The binder covers a patch of helix and loop, dotted with prolines and edged by strand residues, on phosphinothricin N-acetyltransferase from Bacillota.

Target sequence: MRKFRLATEADAGAIAAIYAPYVMTPITFDTEAPTASDFAGRIAELQQTYPFLVAEVDGKIVGYAYAHRFRERAAYQWGAELSIYLVRDYHRRGTGRALYEALLKILKRQGFRMAYGCITVPNPASVALHEKLGFRPVGVLRSAGWKGGAWHDVMWLERRLGAGTGAPTPIVPIGEIGVSDILDAYRED

Starting design, a minibinder of 64 residues: MTDEELEEDEELLRRLQEEEGYVLTELETFGFEIYMGHYDDPDEVVDYFRKYVRRKKAEQAAAQ

Folding the sequences together gives this model.
Amino acid sequence: MRKFRLATEADAGAIAAIYAPYVMTPITFDTEAPTASDFAGRIAELQQTYPFLVAEVDGKIVGYAYAHRFRERAAYQWGAELSIYLVRDYHRRGTGRALYEALLKILKRQGFRMAYGCITVPNPASVALHEKLGFRPVGVLRSAGWKGGAWHDVMWLERRLGAGTGAPTPIVPIGEIGVSDILDAYRED
Amino acid sequence: MTDEELEEDEELLRRLQEEEGYVLTELETFGFEIYMGHYDDPDEVVDYFRKYVRRKKAEQAAAQ
Repeated sequence: MRKFRLATEADAGAIAAIYAPYVMTPITFDTEAPTASDFAGRIAELQQTYPFLVAEVDGKIVGYAYAHRFRERAAYQWGAELSIYLVRDYHRRGTGRALYEALLKILKRQGFRMAYGCITVPNPASVALHEKLGFRPVGVLRSAGWKGGAWHDVMWLERRLGAGTGAPTPIVPIGEIGVSDILDAYRED
Repeated sequence: MTDEELEEDEELLRRLQEEEGYVLTELETFGFEIYMGHYDDPDEVVDYFRKYVRRKKAEQAAAQ
């Protein structure tokens, strides 16, 4: 049985274990794996505003996805950058797409207008996932990061969440918005 | 990812470890398996693997 839910700080150990192998790769620009304590702090801080979701299969966390501040200055606050990490066995099962779909629906309900992805390229799997979800490439920052003895390019992608061009409403924090109907729609027995 | 693709990835990693004289840790193995699953072109992974391993060997030598 697969289900999606909001993360808690108790999930931090499982989340850290999912993330650590990615640190061996240029897929992330972290050069040292964050600890479970680091992730517990991140979950607590992010969920003051942003959704942080976990995917469970038979009670085991197999992936997570979250949103965070796109850029520091206040005018950017209606955009959110998304990240997703899955255990390897779940990369080609539709779990990543479903988790990001849930995340995008939550962000739209909160009042966010734009979602962004930031991908080290080449990364055909991640690009395909984002494009299937309606993201489109904005551009490539060449030589954006140095890791593993090489320079790596980064692609930015964007997806509109809201309609219209009028003034935005204030963002409703994740703790002040109901999301169970969204999350329950992705449950699989 | 097909079972055949998984077996090809494992064999590539085994051969690279043998060629470089470096045994990946369990964490490093998982990381490279994830990386290989994101690329269609194994030459990208081979180049990154060799740079990674040579850097690790140099760090280990400097620490001793």

The binder's second helix lies across the target's A20 to I27 stretch and reaches target R88, H91 and N123, while its third helix meets target T25, P26, G148 and H152. All structures and outcomes here are computed, and none has been confirmed by experiment. Each design is made from, and compared with, the best so far, called the template.

Problem: Binder Y35, in the second helix, rests against target T25 and P26. Which direction does predicted binding move with Y35W?

Solution: Downward. The variant has no reliable placement on the target, perhaps because the larger indole ring does not fit where the tyrosine lies.

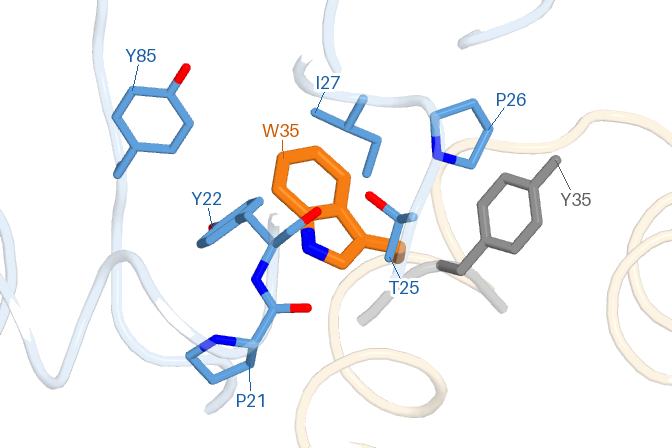
Y35W laid onto the template's pose near T25 and P26, with the old side chain gray, the new one orange and these and other target residues blue. Throughout, dashed lines are the polar contacts of just the one model drawn; some don't hold up in repeat predictions, and the text doesn't count them.

Problem: Binder I34, on the same helix, nestles among target P21, Y22 and H91. Is I34Y good or bad for predicted binding?

Solution: Bad. No dependable complex emerges. A site lined with rings may suit a compact aliphatic group and lack room for tyrosine.

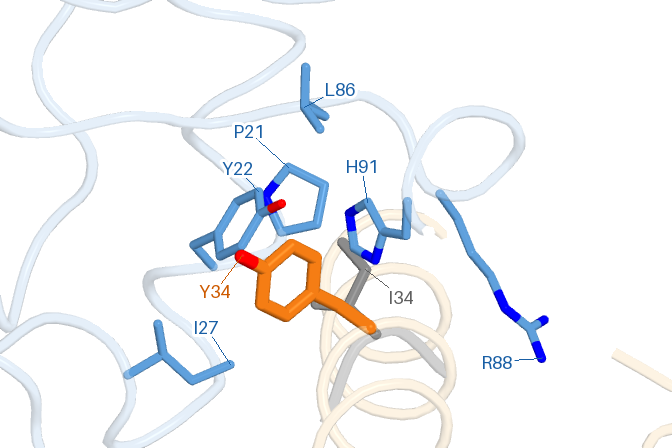
I34Y overlaid on the template's pose, among target P21, Y22 and H91.

Problem: Binder M1, at the start of the chain, grazes target R88. Does M1Q leave modelled binding better or worse than the template's?

Solution: Worse. The binder's position becomes uncertain, which so faint a contact does not explain.

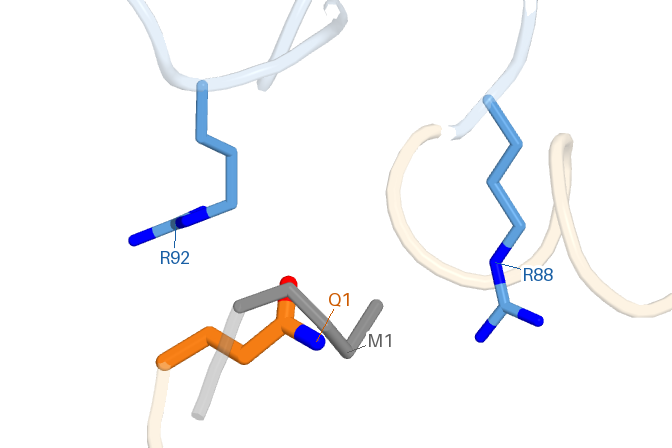
M1Q overlaid on the template's pose, near target R88 and R92.

Problem: In the binder's second helix, L27 leans on target A20 and P21, and G31 skims target P21, M24 and T25. Is binding predicted to be tighter or looser after L27E with G31A?

Solution: Looser. There is no trustworthy arrangement to inspect. A charge against nonpolar alanine and proline could be costly, but this design cannot separate the two changes.

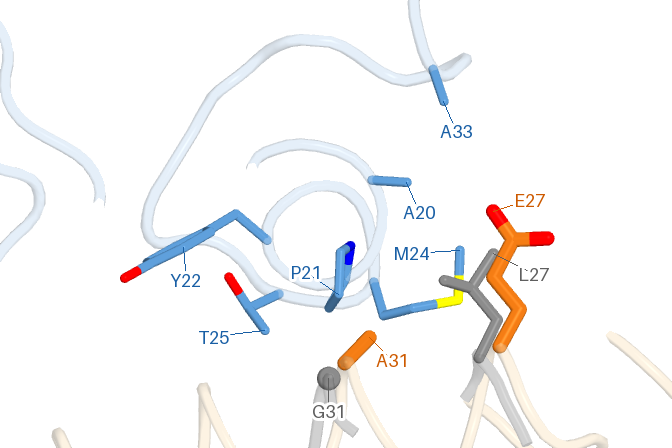
L27E and G31A overlaid on the template's pose, facing target A20, P21 and M24.

Problem: G31T gives that lightly touching glycine a branched side chain. Is this variant expected to bind more tightly than the template?

Solution: No; predicted binding is weaker. The binder finds no convincing position. Glycine lets a helix approach closely, and threonine may crowd the target here.

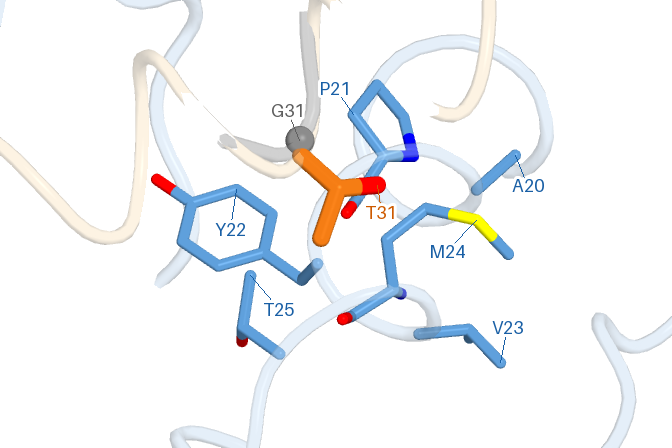
G31T overlaid on the template's pose, opposite target P21, M24 and T25.

Problem: L27M replaces the binder leucine lying on target A20 and P21. Which way does computed binding move?

Solution: Downward, and the docking is uncertain. Methionine is also nonpolar, so leucine's branched, less flexible shape may be what matters.

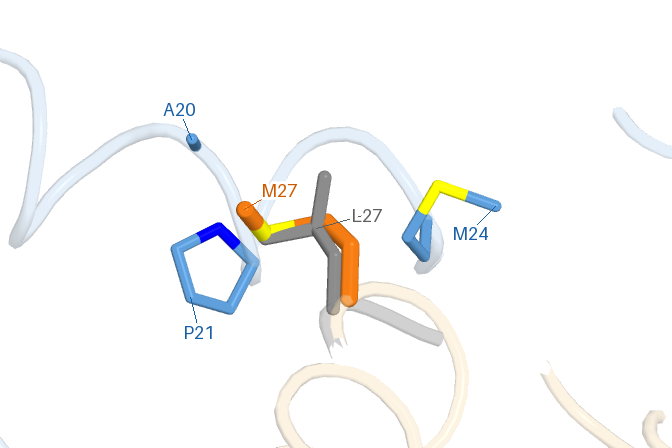
L27M beside target A20, P21 and M24.

Problem: Binder H38, late in the second helix, contacts target I27, N123 and A125. Good or bad for modelled binding: H38S?

Solution: Bad. No clear binding mode appears. Serine is probably too short to bridge these separate stretches of the target as the histidine ring does.

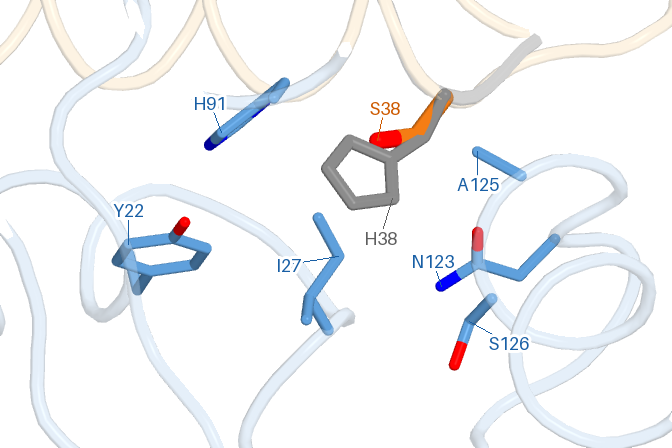
H38S overlaid on the template's pose, near target I27, N123 and A125.

Problem: Binder Y48, in the third helix, lies against target T25, P26, G148 and H152. Does Y48F make predicted binding better or worse?

Solution: Worse. The complex cannot be placed with confidence. Only the hydroxyl is removed, which suggests that a polar tip is useful on this ring.

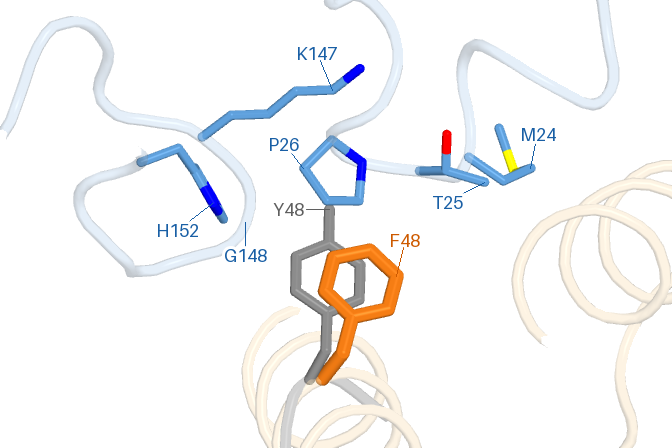
Y48F overlaid on the template's pose, among target T25, P26, G148 and H152.

Problem: Binder M1 brushes target R88, and binder Y35 covers target T25 and P26. Tighter or looser predicted binding after M1L with Y35K?

Solution: Looser, with no settled placement. Lysine lacks a flat face to lay against proline, a plausible cost, although M1L may also contribute.

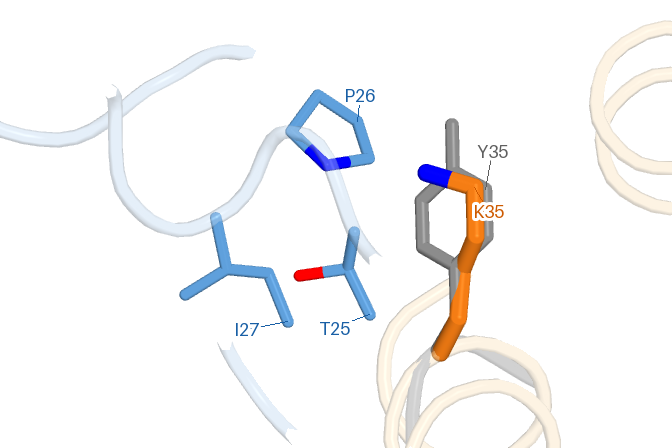
Y35K overlaid on the template's pose, by target T25, P26 and I27.

Problem: Binder E44, in the third helix, only just reaches target P122. Is the E44V variant predicted to bind more tightly than the template?

Solution: Yes, far more tightly, and it becomes the template. V44 has no consistent target contact, while binder R55 now rests on target G148. Removing a charge may help the third helix settle, but the contacts do not fully explain so large a gain.

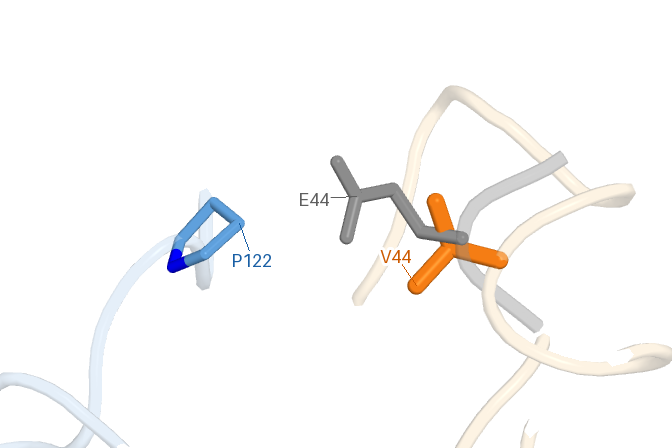
E44V near target P122.

Problem: In this template, binder D9 in the first helix grazes target R88, and binder Y48 meets target T25, P26 and G148. Which direction does predicted binding move with D9Y and Y48L?

Solution: Sharply downward. The bound arrangement becomes unreliable. Losing an acid near arginine, losing the ring at 48, or both could be responsible.

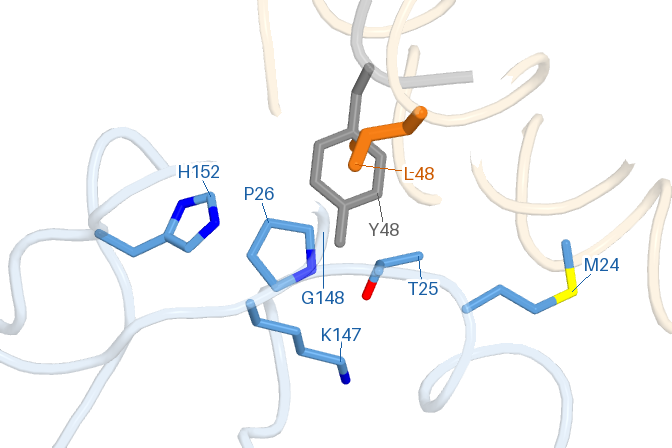
Y48L among target T25, P26, G148 and H152.

Problem: Binder G31 still skims target P21, M24 and T25. Is G31V good or bad for computed binding?

Solution: Very bad. No credible docking remains. Like threonine, valine branches next to the backbone, which probably suits neither the narrow gap nor the helix.

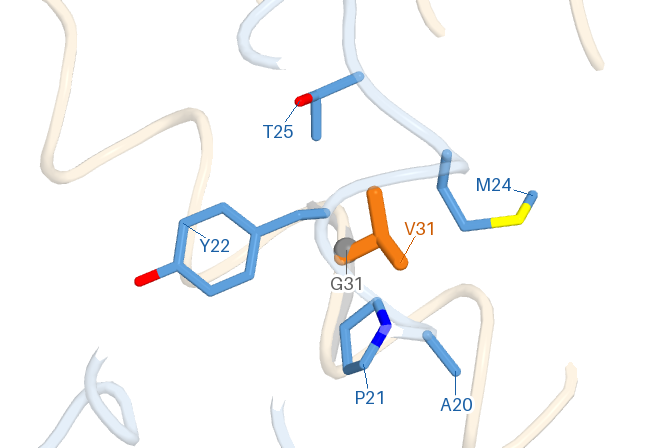
G31V overlaid on the template's pose, opposite target P21, M24 and T25.

Problem: Binder I34 sits among target P21, Y22, R88 and H91, and binder Y52, in the third helix, touches target M24. Do I34L and Y52F leave predicted binding better or worse?

Solution: Far worse, and the binder's placement is in doubt. Shifting a branch and dropping a hydroxyl look conservative, yet either could upset a close fit.

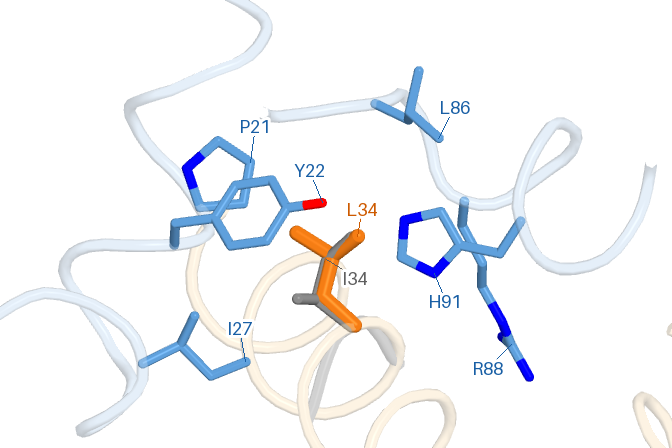
I34L among target P21, Y22, R88 and H91.

Problem: Binder L27 covers target A20, P21 and M24, and F30, a helical turn along, also meets target P21. Tighter or looser modelled binding after L27W with F30V?

Solution: Much looser. W27 keeps target A20 and M24 but loses P21, which V30 still touches. Binder F32 takes over from binder E28 against target M24, hinting that the pair shifts the helix.

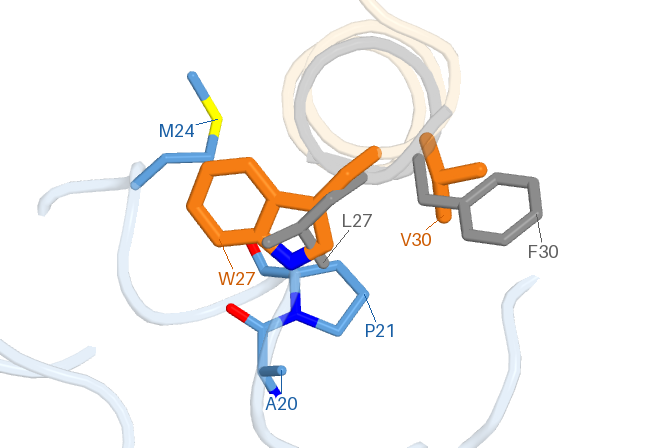
L27W and F30V against target A20, P21 and M24.

Problem: L27E, alone this time, replaces the leucine spanning target A20, P21 and M24. Is it expected to bind more tightly than the template?

Solution: No; computed binding is weaker. E27 merely brushes target M24. Binder M1 and L6 gain backbone hydrogen bonds with target H91 and R88, respectively, while binder H38 and Y39 lose packing against target N123 and P122. The carboxylate probably makes a poor cover for this nonpolar patch.

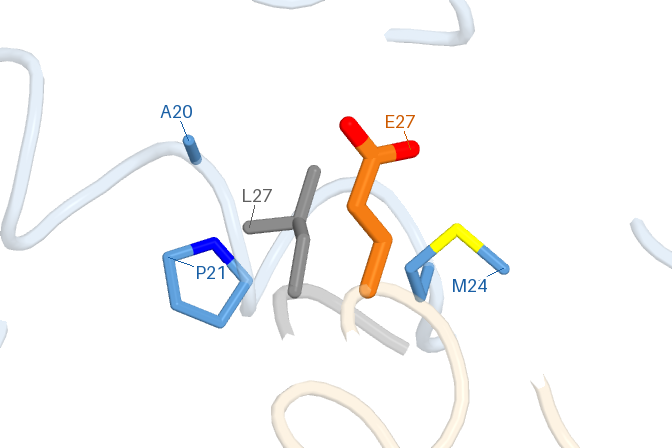
L27E beside target A20, P21 and M24.

Problem: Y35F removes the hydroxyl from the binder ring on target T25 and P26. Which way does predicted binding move?

Solution: Steeply downward. F35 keeps both contacts, and binder Y48 gains a hydrogen bond to the backbone of target M24. However, binder L27 leaves target M24 and binder R55 leaves target G148. The hydroxyl may help seat the binder, though the local contacts do not show how.

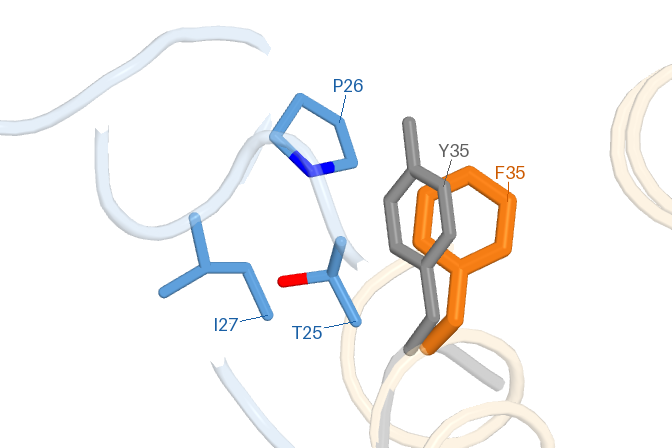
Y35F against target T25, P26 and I27.

Problem: Binder Y39, in the loop after the second helix, presses on target P122 and hydrogen bonds to its backbone. Does Y39T leave modelled binding better or worse?

Solution: Better, and Y39T joins E44V in the template. T39 gives up both interactions and only grazes target P124. A smaller residue might ease the loop's fit, but the contacts alone do not account for the gain.

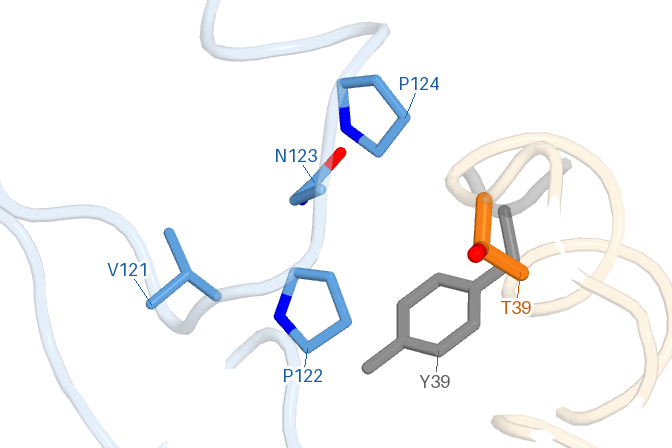
Y39T near target P122, N123 and P124.

Problem: Binder F30 rests on target P21, and binder G31 lightly touches target P21, M24 and T25. Tighter or looser predicted binding after F30T with G31A?

Solution: Tighter, and both changes are kept. T30 retains target P21, and A31 now sits against target P21 and M24. Contacts that the latest template makes from binder Y35 and V44 to target I27 and P122 disappear. Alanine favors helices, and its methyl may fill a gap too small for threonine or valine, although neither change can be credited separately.

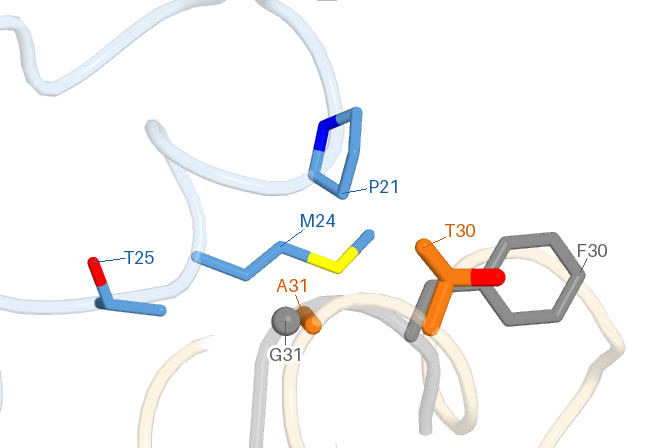
F30T and G31A facing target P21, M24 and T25.

The best design overall carries F30T, G31A, Y39T and E44V. It has a confidently modelled interface and is predicted to bind far better than the start.

Final sequence: MTDEELEEDEELLRRLQEEEGYVLTELETTAFEIYMGHTDDPDVVVDYFRKYVRRKKAEQAAAQ

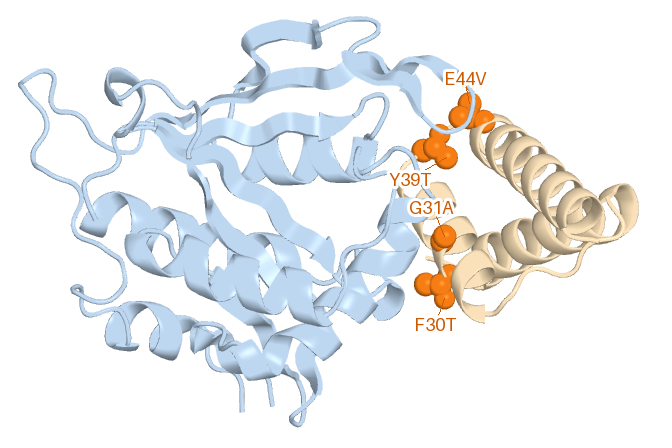
The whole final complex, with the target pale blue, the binder pale orange and the side chains that differ from the start as orange spheres.

The predictions favor a binder that fits closely around target P21 and P26. Its second helix carries most of the interface: leucine at 27 over target A20, P21 and M24, isoleucine at 34 by target Y22 and H91, tyrosine at 35 on target T25 and P26, and histidine at 38, which hydrogen bonds to target N123 in the final model. The third helix adds Y48 and R55 against target G148, and binder tyrosines 35 and 48 both fare best with their hydroxyls.

Smaller residues are favored elsewhere on the binder: valine at 44, threonine at 39, and threonine at 30 together with alanine at 31. The predictions argue against an acid at 27, branching at 31, extra bulk at 34 or 35, and shortening 38 to serine.